# Reading a nanobody interface on an ACT domain protein

## The surface the binder covers

Picture a patch of protein built mostly from neighbouring strands, with a loop along one side. Greasy and aromatic side chains fill much of its middle, while charged residues are scattered around them. The patch belongs to an ACT domain-containing protein from Clostridia, and the binder laid across it is a nanobody. ACT domains are best known as small regulatory modules, many of which sense amino acids.

Every structure here, and every rise, fall or tie in binding, comes from calculation; nothing has been measured at the bench.

Target sequence: MAIKQLTVFIQNKKGSVASVTEILSKNNVNLRALSIAETQDFGILRIVVNDNQTAEKVLTENGYLIKNIDIVGVKIGDEPGQLTSALNVLDYAGINVEYLYAFMARTEKHAYVVLRVEENEEAECVLTNAGFKLITQADVDKL

Parent sequence at the outset: DVQLVESGGGLVQPGGSLRLSCAASESIENVIYIAWYRQGPGEQRELVAVIESNGDSAYADSVKGRFTISRDNAKNMVYLLMSNLRPEDTAVYYCNRGGRGPWGQGTQVTVSS

On the target, F9, F42 and I44 lie in strands and form the greasy centre, with L65 in a loop close by. D41 and T39 sit in the loop next to F42. E98, Y99 and R116 make a more polar strand region.

How does the parent sequence meet this surface? From CDR1, I32 touches E38, T39 and I44, while Y33 sits against F9, F42, G43 and I44. From CDR2, V50 and A58 cover F9 and L65, E52 pairs its charge with R46, N54 meets E98, and D56 forms a salt bridge with R116. From CDR3, R97 and R100 both lie on F42. Two framework residues help: Y37 hydrogen-bonds to Q11, and L47 rests on Q11 and L65.

## The greasy centre and its charged rim

Problem: A mutant carries Y33R in CDR1 and S57N in CDR2. Is this pair a predicted gain-of-affinity change?

Solution: No, Y33R with S57N is predicted to reduce affinity greatly, so the parent sequence stands. In the parent, Y33 rests on F9, F42, G43 and I44 and its side chain hydrogen-bonds to the backbone of I10, while the backbone of S57 hydrogen-bonds to K67. The mutant yields no model reliable enough to show what replaces these contacts. One plausible reason is that arginine brings a positive charge into largely nonpolar surroundings, but the two substitutions are not separated.

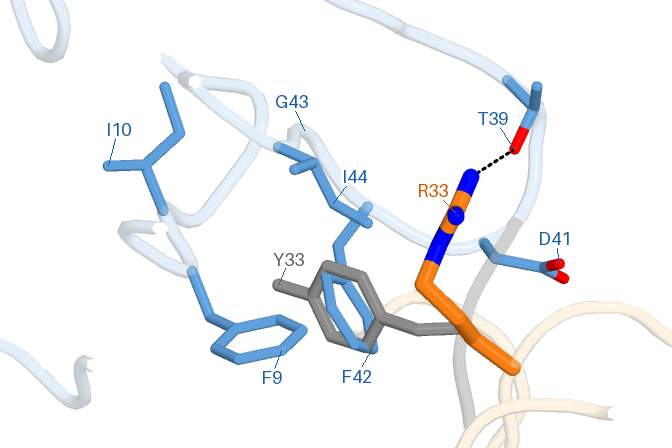
Close-up of Y33R, with the old side chain in gray, the new one in orange and target residues including F9, F42 and I44 in blue. Dashes in these pictures mark polar contacts in a single prediction; the description keeps to bonds found in a majority of the models.

Problem: The next mutant combines D56N and Y59K in CDR2 with G98R and R100K in CDR3. With respect to the target, is it predicted to bind more tightly than the parent sequence?

Solution: No; with D56N, Y59K, G98R and R100K together, predicted binding is much weaker, and the parent is kept. Before the change, D56 holds a salt bridge with R116, R100 lies on F42, Y59 grazes L65, and G98 comes near Q11, N12 and F42. The new contacts cannot be read with any confidence. Asparagine is neutral, so losing the charge pair with R116 may contribute, though no single substitution can be blamed.

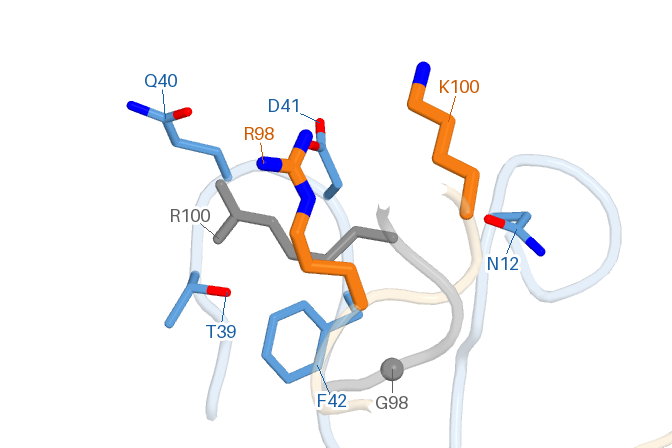
Close-up of G98R and R100K, laid onto the earlier design's pose, with target residues N12, T39, Q40, D41 and F42.

Problem: Now take I32Y in CDR1 together with D56Y in CDR2. What is the expected binding outcome relative to the parent sequence?

Solution: I32Y plus D56Y is likely to be strongly impaired relative to the parent, which remains in place. In the parent, I32 nestles against E38, T39 and I44, and D56 pairs with R116. The calculation does not settle on a trustworthy arrangement for either tyrosine. Tyrosine lacks the negative charge that aspartate offers R116, which may be part of the trouble; how much I32Y adds is unknown.

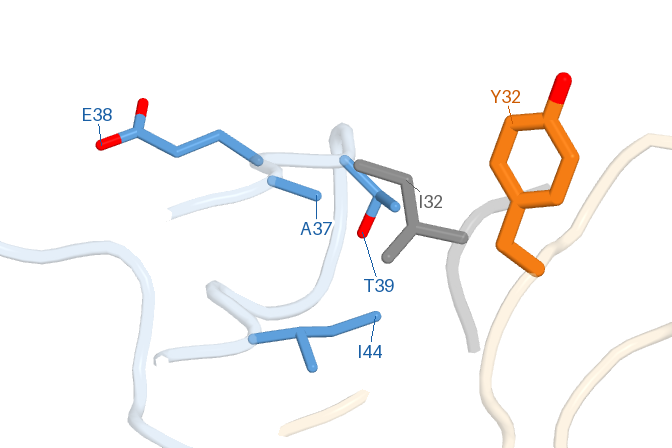
Close-up of I32Y, with target residues A37, E38, T39 and I44.

Problem: Turn to CDR3, where one mutant carries R97V and R100Y. How are these substitutions predicted to alter the interaction between binder and target?

Solution: With R97V and R100Y, the interaction is predicted to be greatly diminished, so neither is carried forward. Both parent arginines lie against F42. What valine and tyrosine do there is unresolved, because the mutant has no dependable model. Either new side chain could in principle touch an aromatic ring, so the known contacts do not explain the size of the loss.

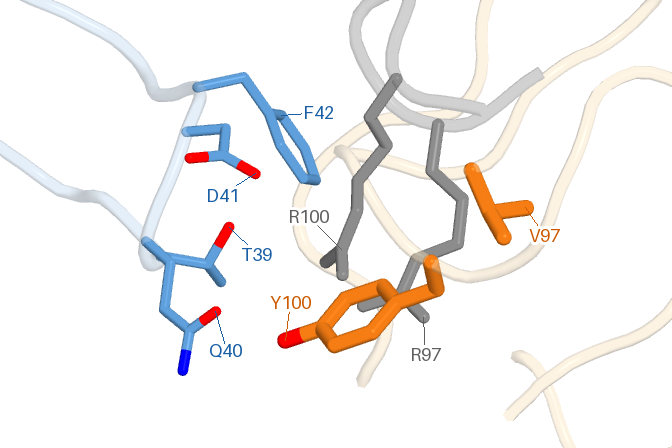
Close-up of R100Y and R97V, laid onto the earlier design's pose, with target residues T39, Q40, D41 and F42.

## CDR1 and CDR3 around F42

Problem: A mutant takes I32Y and Y33F in CDR1, plus G99L and R100I in CDR3. Is its binding predicted to be compromised?

Solution: Yes, I32Y, Y33F, G99L and R100I together are predicted to compromise binding severely, and the parent sequence is unchanged. The parent has I32 on E38, T39 and I44, Y33 on F9, F42, G43 and I44, and R100 on F42, with G99 only skimming N12. No new contacts can be assigned reliably. With four substitutions at once and no clear model, the cause stays open.

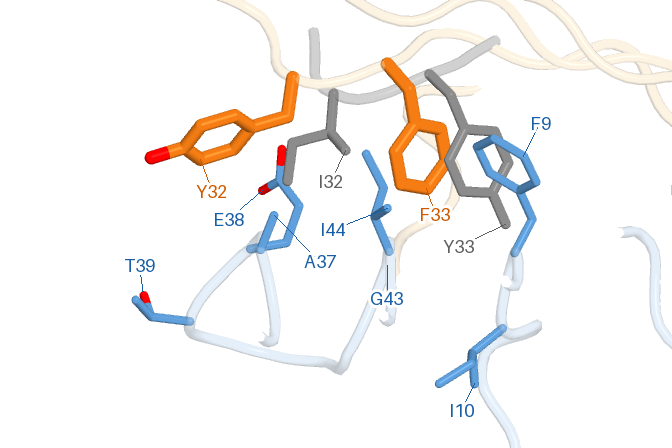
Close-up of Y33F and I32Y, with target residues including F9, I10, E38, T39 and I44.

Problem: Consider a single substitution, R97T, in CDR3. Is it a predicted gain-of-affinity substitution?

Solution: No, R97T is predicted to reduce affinity by a large margin, and R97 stays in the parent. Here the change stands alone, so the predicted loss belongs to this position. R97 lies along F42 in the parent; the position of threonine cannot be modelled with confidence. Threonine is shorter and uncharged, and that probably leaves it a poor substitute.

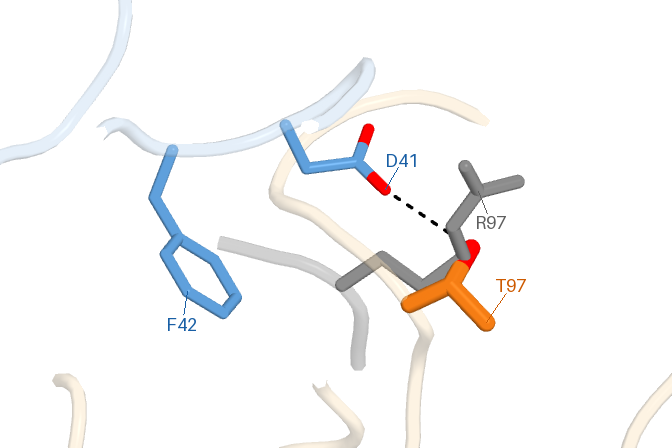
Close-up of R97T, with target residues D41 and F42.

Problem: Another mutant holds Y33M in CDR1 and V50Y, E52W and Y59W in CDR2. Is it predicted to bind more tightly than the parent sequence?

Solution: No; Y33M, V50Y, E52W and Y59W together give much weaker predicted binding, and the parent is retained. Originally Y33 and V50 both cover F9, E52 touches F9 and I44 while pairing with R46, and Y59 lightly meets L65. The replacements have no dependable placement. Three of them are larger than the residues they replace, so crowding is a possible reason, but the group cannot be untangled.

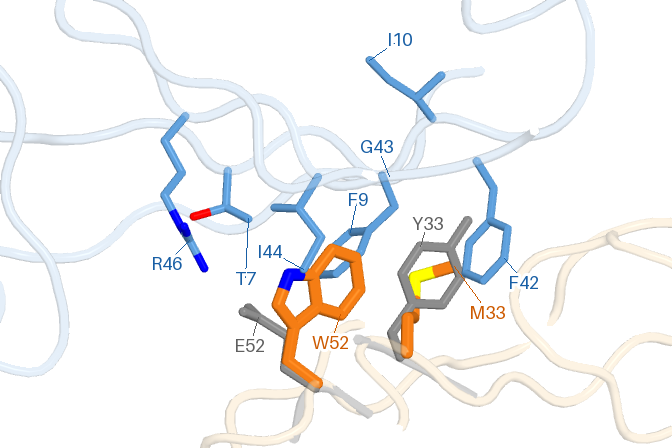
Close-up of Y33M and E52W, laid onto the earlier design's pose, with target residues including F9, F42, I44 and R46.

## The CDR2 tip, the E98 region and the D41 loop

Problem: Look at the tip of CDR2 and make one substitution, N54L. What is the expected binding outcome relative to the parent sequence?

Solution: N54L is likely to be improved relative to the parent, and this mutant becomes the new parent sequence. N54 hydrogen-bonds to E98 and touches only that residue; L54 reaches E98, Y99 and R116. A58 also gains I66. The change costs the salt bridge between E52 and R46 and the hydrogen bond from the backbone of S57 to K67. Leucine's nonpolar surface, now shared with Y99, may outweigh those losses.

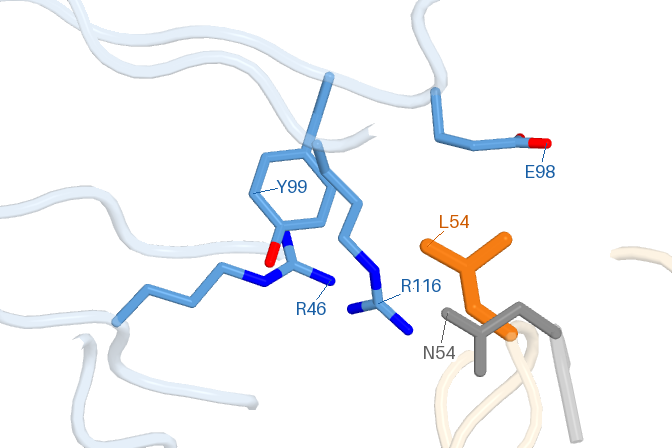
Close-up of N54L, with target residues R46, E98, Y99 and R116.

Problem: Starting from that sequence, a mutant adds V50D and S57T in CDR2 with G98D and R100M in CDR3. How is the interaction predicted to change?

Solution: V50D, S57T, G98D and R100M together are predicted to diminish the interaction greatly, so the parent keeps only its N54L gain. In this parent, V50 covers F9 and L65, S57 and G98 make only marginal contacts, and R100 forms a salt bridge with D41. The mutant's own contacts are too uncertain to describe. Aspartate at position 50 would set a charge against nonpolar F9 and L65, a likely handicap, though not an isolated one.

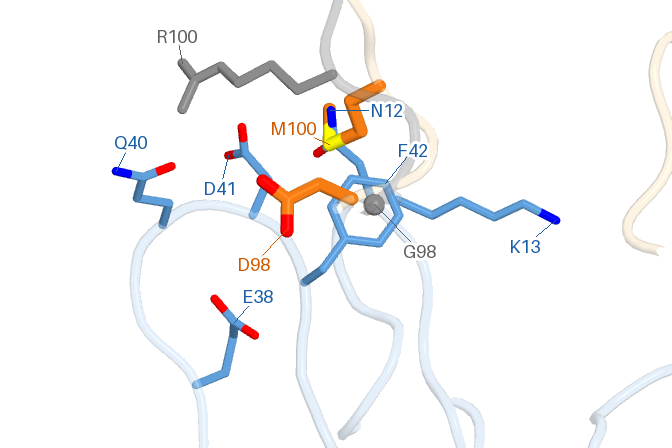
Close-up of G98D and R100M, laid onto the earlier design's pose, with target residues including N12, D41 and F42.

Problem: Next comes Y33A in CDR1 with G101A in CDR3. Is binding predicted to be compromised?

Solution: It isn't; Y33A with G101A is predicted to strengthen binding, and both substitutions enter the parent sequence. Y33 had touched F9, I10, F42 and G43 and hydrogen-bonded to the backbone of I10, whereas A33 keeps only F42. Meanwhile I32 gains A37 and T39, and A35 gains F42. The smaller alanine may let these neighbours sit closer. Position 101 has no lasting target contact before or after, but its share of the gain is untested.

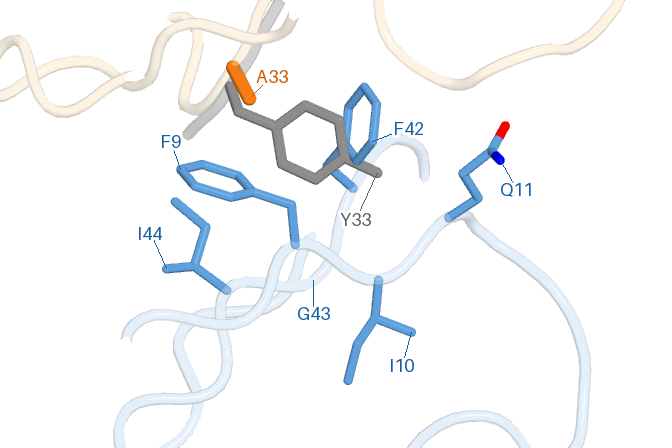
Close-up of Y33A, with target residues including F9, I10, F42 and I44.

Problem: A mutant brings together I32L in CDR1, A58Y in CDR2, and R97P and G98S in CDR3. Is this a predicted gain-of-affinity combination?

Solution: No, I32L, A58Y, R97P and G98S together are predicted to reduce affinity greatly, and the parent stands. Some contacts actually grow: Y58 adds T7 and K67 to the F9, L65 and I66 that A58 already touched, S98 meets T39, and L47 reaches F9. L32 swaps T39 for E38. Against this, A35 and V50 lose F42, V50 loses L65, and P97 only skims F42 where R97 held a salt bridge with D41. Proline has no charge to offer D41, which may matter, but more contacts clearly need not mean better predicted binding.

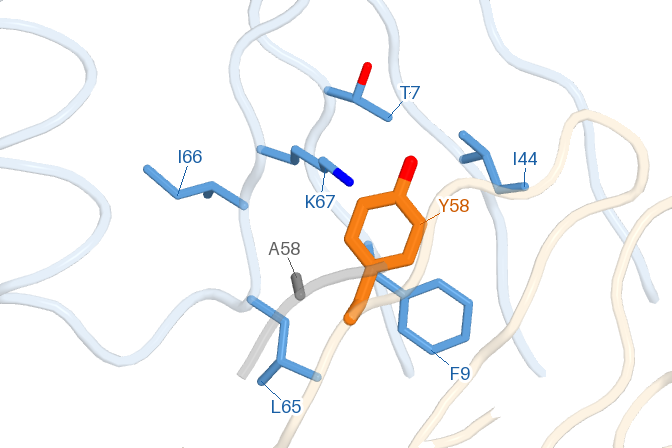
Close-up of A58Y, with target residues including T7, F9, L65, I66 and K67.

## CDR1 beside the T39 loop, and the R116 contact

Problem: Take I32L on its own. Is this mutant predicted to bind more tightly than the parent sequence?

Solution: No, with I32L predicted binding is essentially unchanged, and isoleucine stays in the parent. I32 touches A37, T39 and I44; L32 touches the same three and adds E38, while L47 gives up Q11. The two side chains are similar in size and both nonpolar, which fits the near tie.

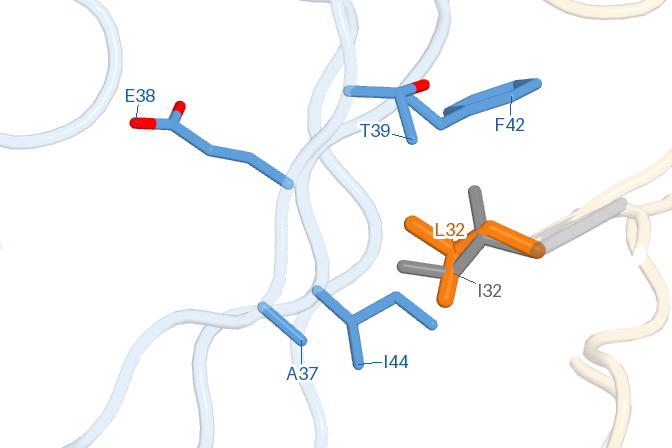
Close-up of I32L, with target residues A37, E38, T39, F42 and I44.

Problem: A mutant pairs D56N in CDR2 with G98D in CDR3. What is the expected binding outcome relative to the parent sequence?

Solution: D56N with G98D is likely to be badly impaired relative to the parent, so neither is adopted. D56 forms the salt bridge with R116, and G98 lies lightly near D41 and F42. The mutant's arrangement is not predicted clearly enough to trace. Neutral asparagine cannot keep the charge pair with R116, a reasonable partial explanation, while the effect of G98D remains mixed in.

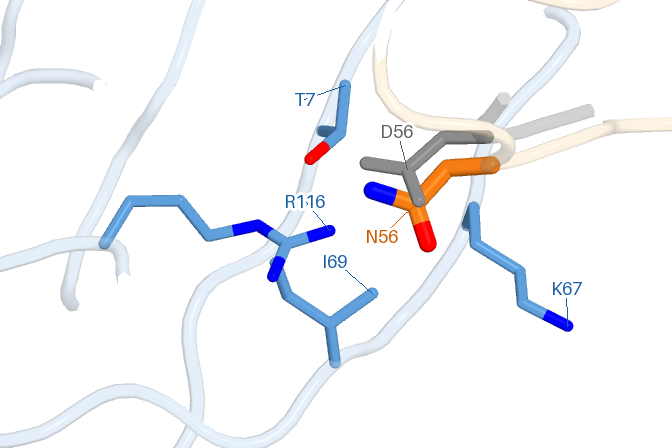
Close-up of D56N, with target residues T7, K67, I69 and R116.

Problem: Now combine L54V, S57L and Y59I in CDR2 with R97K in CDR3. How is the interaction predicted to change?

Solution: L54V, S57L, Y59I and R97K are predicted to diminish the interaction greatly, and the parent sequence holds. V54 keeps E98 and R116, and its backbone hydrogen-bonds to R116, but it loses Y99. K97 just grazes T39 instead of pairing with D41. L57 and I59 remain marginal. E52 regains its salt bridge with R46, while Y37 and L47 both lose Q11. Valine's smaller side chain may explain the lost Y99 contact; the overall drop cannot be assigned to one position.

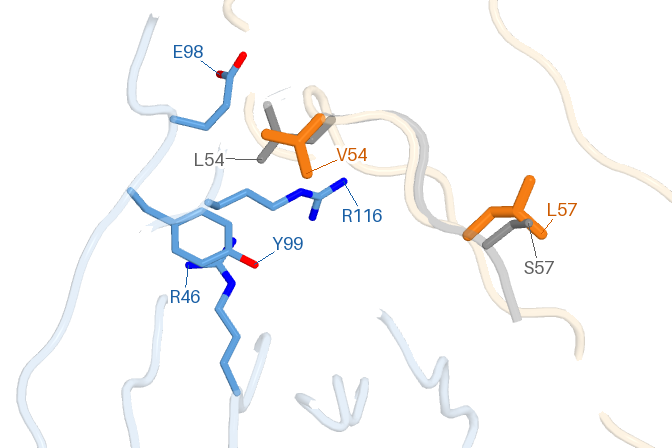
Close-up of L54V and S57L, with target residues R46, E98, Y99 and R116.

Problem: One mutant has E52S and A58E in CDR2, with G98E and G99A in CDR3. Is its binding predicted to be compromised?

Solution: Yes, E52S, A58E, G98E and G99A together are predicted to compromise binding severely, and none is kept. The parent has E52 on F9 and I44, A58 on F9, L65 and I66, and the two glycines close to the target without firm contacts. The mutant cannot be placed reliably. Glutamate at position 58 would bring charge to a nonpolar cluster, a likely problem, but the other three changes share the result.

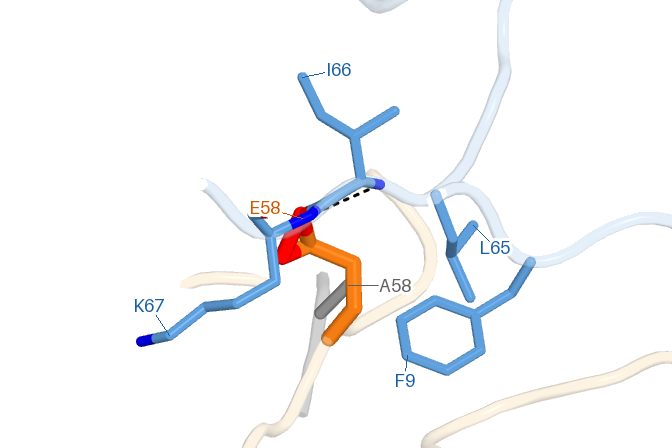
Close-up of A58E, with target residues F9, L65, I66 and K67.

## From R46 to the Q11 edge

Problem: A mutant carries I32Y in CDR1 and R97A in CDR3. Is this a predicted gain-of-affinity pair?

Solution: No, I32Y with R97A is predicted to reduce affinity, a plain loss, and the parent is kept. Y32 touches A37, I44 and R46 and hydrogen-bonds to R46, but gives up T39. E52 regains its salt bridge with R46, S53 hydrogen-bonds to E98, and Y37 exchanges its hydrogen bond to Q11 for one to the backbone of D41. On the losing side, L47 leaves Q11, V50 leaves L65, and A97 has no stable contact. Alanine cannot replace the charge pairing of R97 with D41, which may outweigh the new polar contacts.

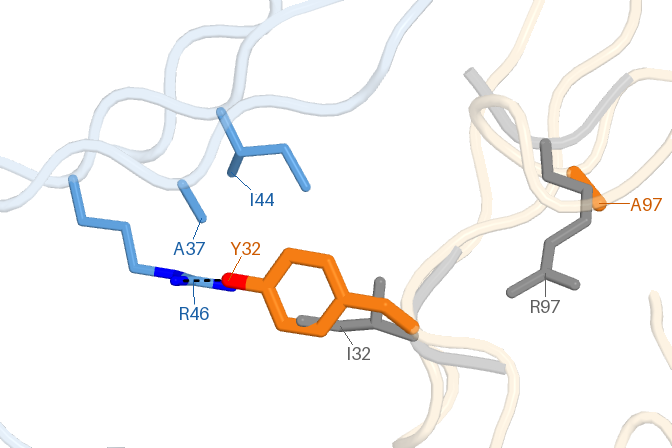
Close-up of I32Y and R97A, with the old binder laid onto the new pose and target residues A37, I44 and R46.

Problem: Return to the CDR2 tip for one substitution, L54E. Is the mutant predicted to bind more tightly than the parent sequence?

Solution: No; L54E makes predicted binding much weaker, and L54 remains in the parent. Leucine touches E98, Y99 and R116, whereas the new glutamate lies close to E98, which carries the same negative charge. Repulsion is the likely reason. E52 regains its salt bridge with R46, yet Y37 and L47 lose Q11 and V50 loses L65.

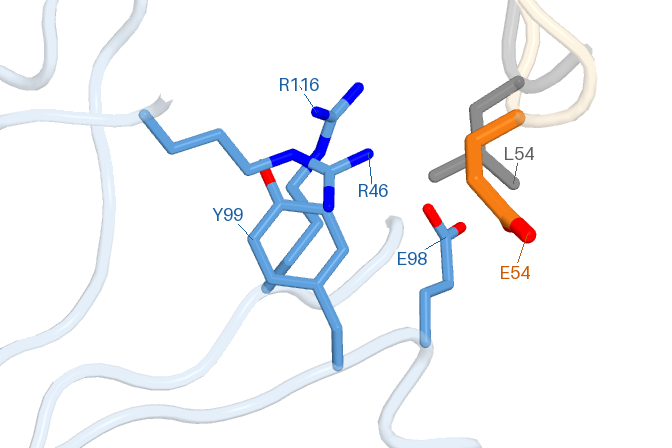
Close-up of L54E, with target residues R46, E98, Y99 and R116.

Problem: Finally, a mutant combines N30G in CDR1, E52S and S57A in CDR2, and G99E in CDR3. What is the expected binding outcome relative to the parent sequence?

Solution: N30G, E52S, S57A and G99E together are likely to be improved relative to the parent, and all four are carried forward. S52 keeps F9 but loses I44; E99 now rests on Q11, which G99 only brushed; A57 still just grazes K67; and position 30 has no lasting contact either way. Elsewhere, R100 gains N12, and I32 trades A37 for E38. The contacts at Q11 and N12 may help, but the four substitutions are never separated.

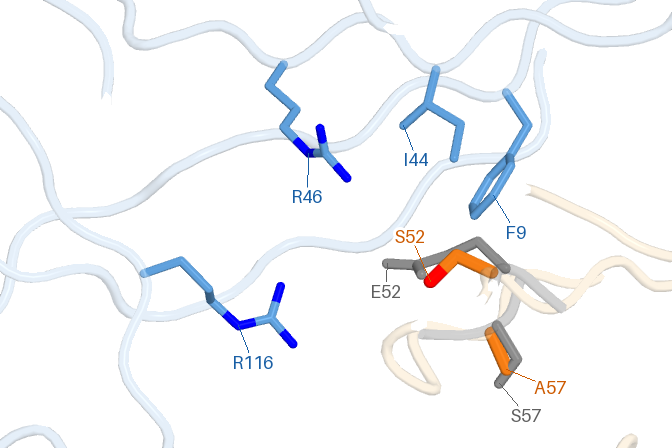
Close-up of E52S and S57A, with target residues F9, I44, R46 and R116.

The last parent sequence is therefore the overall best, predicted to bind far better than the one at the outset. It differs by N30G, Y33A, E52S, N54L, S57A, G99E and G101A.

Final sequence: DVQLVESGGGLVQPGGSLRLSCAASESIEGVIAIAWYRQGPGEQRELVAVISSLGDAAYADSVKGRFTISRDNAKNMVYLLMSNLRPEDTAVYYCNRGERAPWGQGTQVTVSS

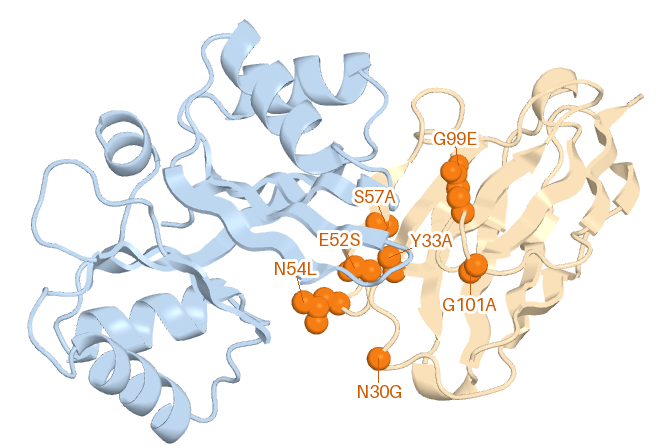
The whole final complex, with the target in pale blue, the binder in pale orange and the side chains that differ from the start as orange spheres.

## What this target wants from a binder

The predictions favor a compact, nonpolar core. In the final model, A33, A35, V50 and A58 cover F9, F42, L65 and I66 between them. Charged or bulky replacements at 50 and 58 appear only in mutants that fare badly, always in company, so caution there is sensible rather than proven. At position 32, a medium-sized nonpolar side chain suits the T39 and I44 area: leucine alone matches isoleucine, while tyrosine occurs only in weaker combinations.

The CDR2 tip gives the clearest lesson. Leucine at 54 is favored beside E98, Y99 and R116, and glutamate, tested alone, is strongly disfavored. Next to it, D56 is worth keeping for its salt bridge with R116; its replacements always fare badly, though never alone.

In CDR3, arginine at 97 is the safest choice. Threonine alone is predicted to be very costly, and no combination that changes this arginine improves the design. The final model pairs it with D41. R100 and G98 also look best left alone, on evidence that is always shared with other changes.

Some positions give more freedom. Serine at 52 occurs in both a failing and a successful combination, so the salt bridge from E52 to R46 does not appear essential. Glutamate at 99 is compatible with the best design and rests on Q11, but its own contribution is unknown. Above all, judge a substitution by whether its size and charge suit its neighbours, and not by the number of contacts it adds.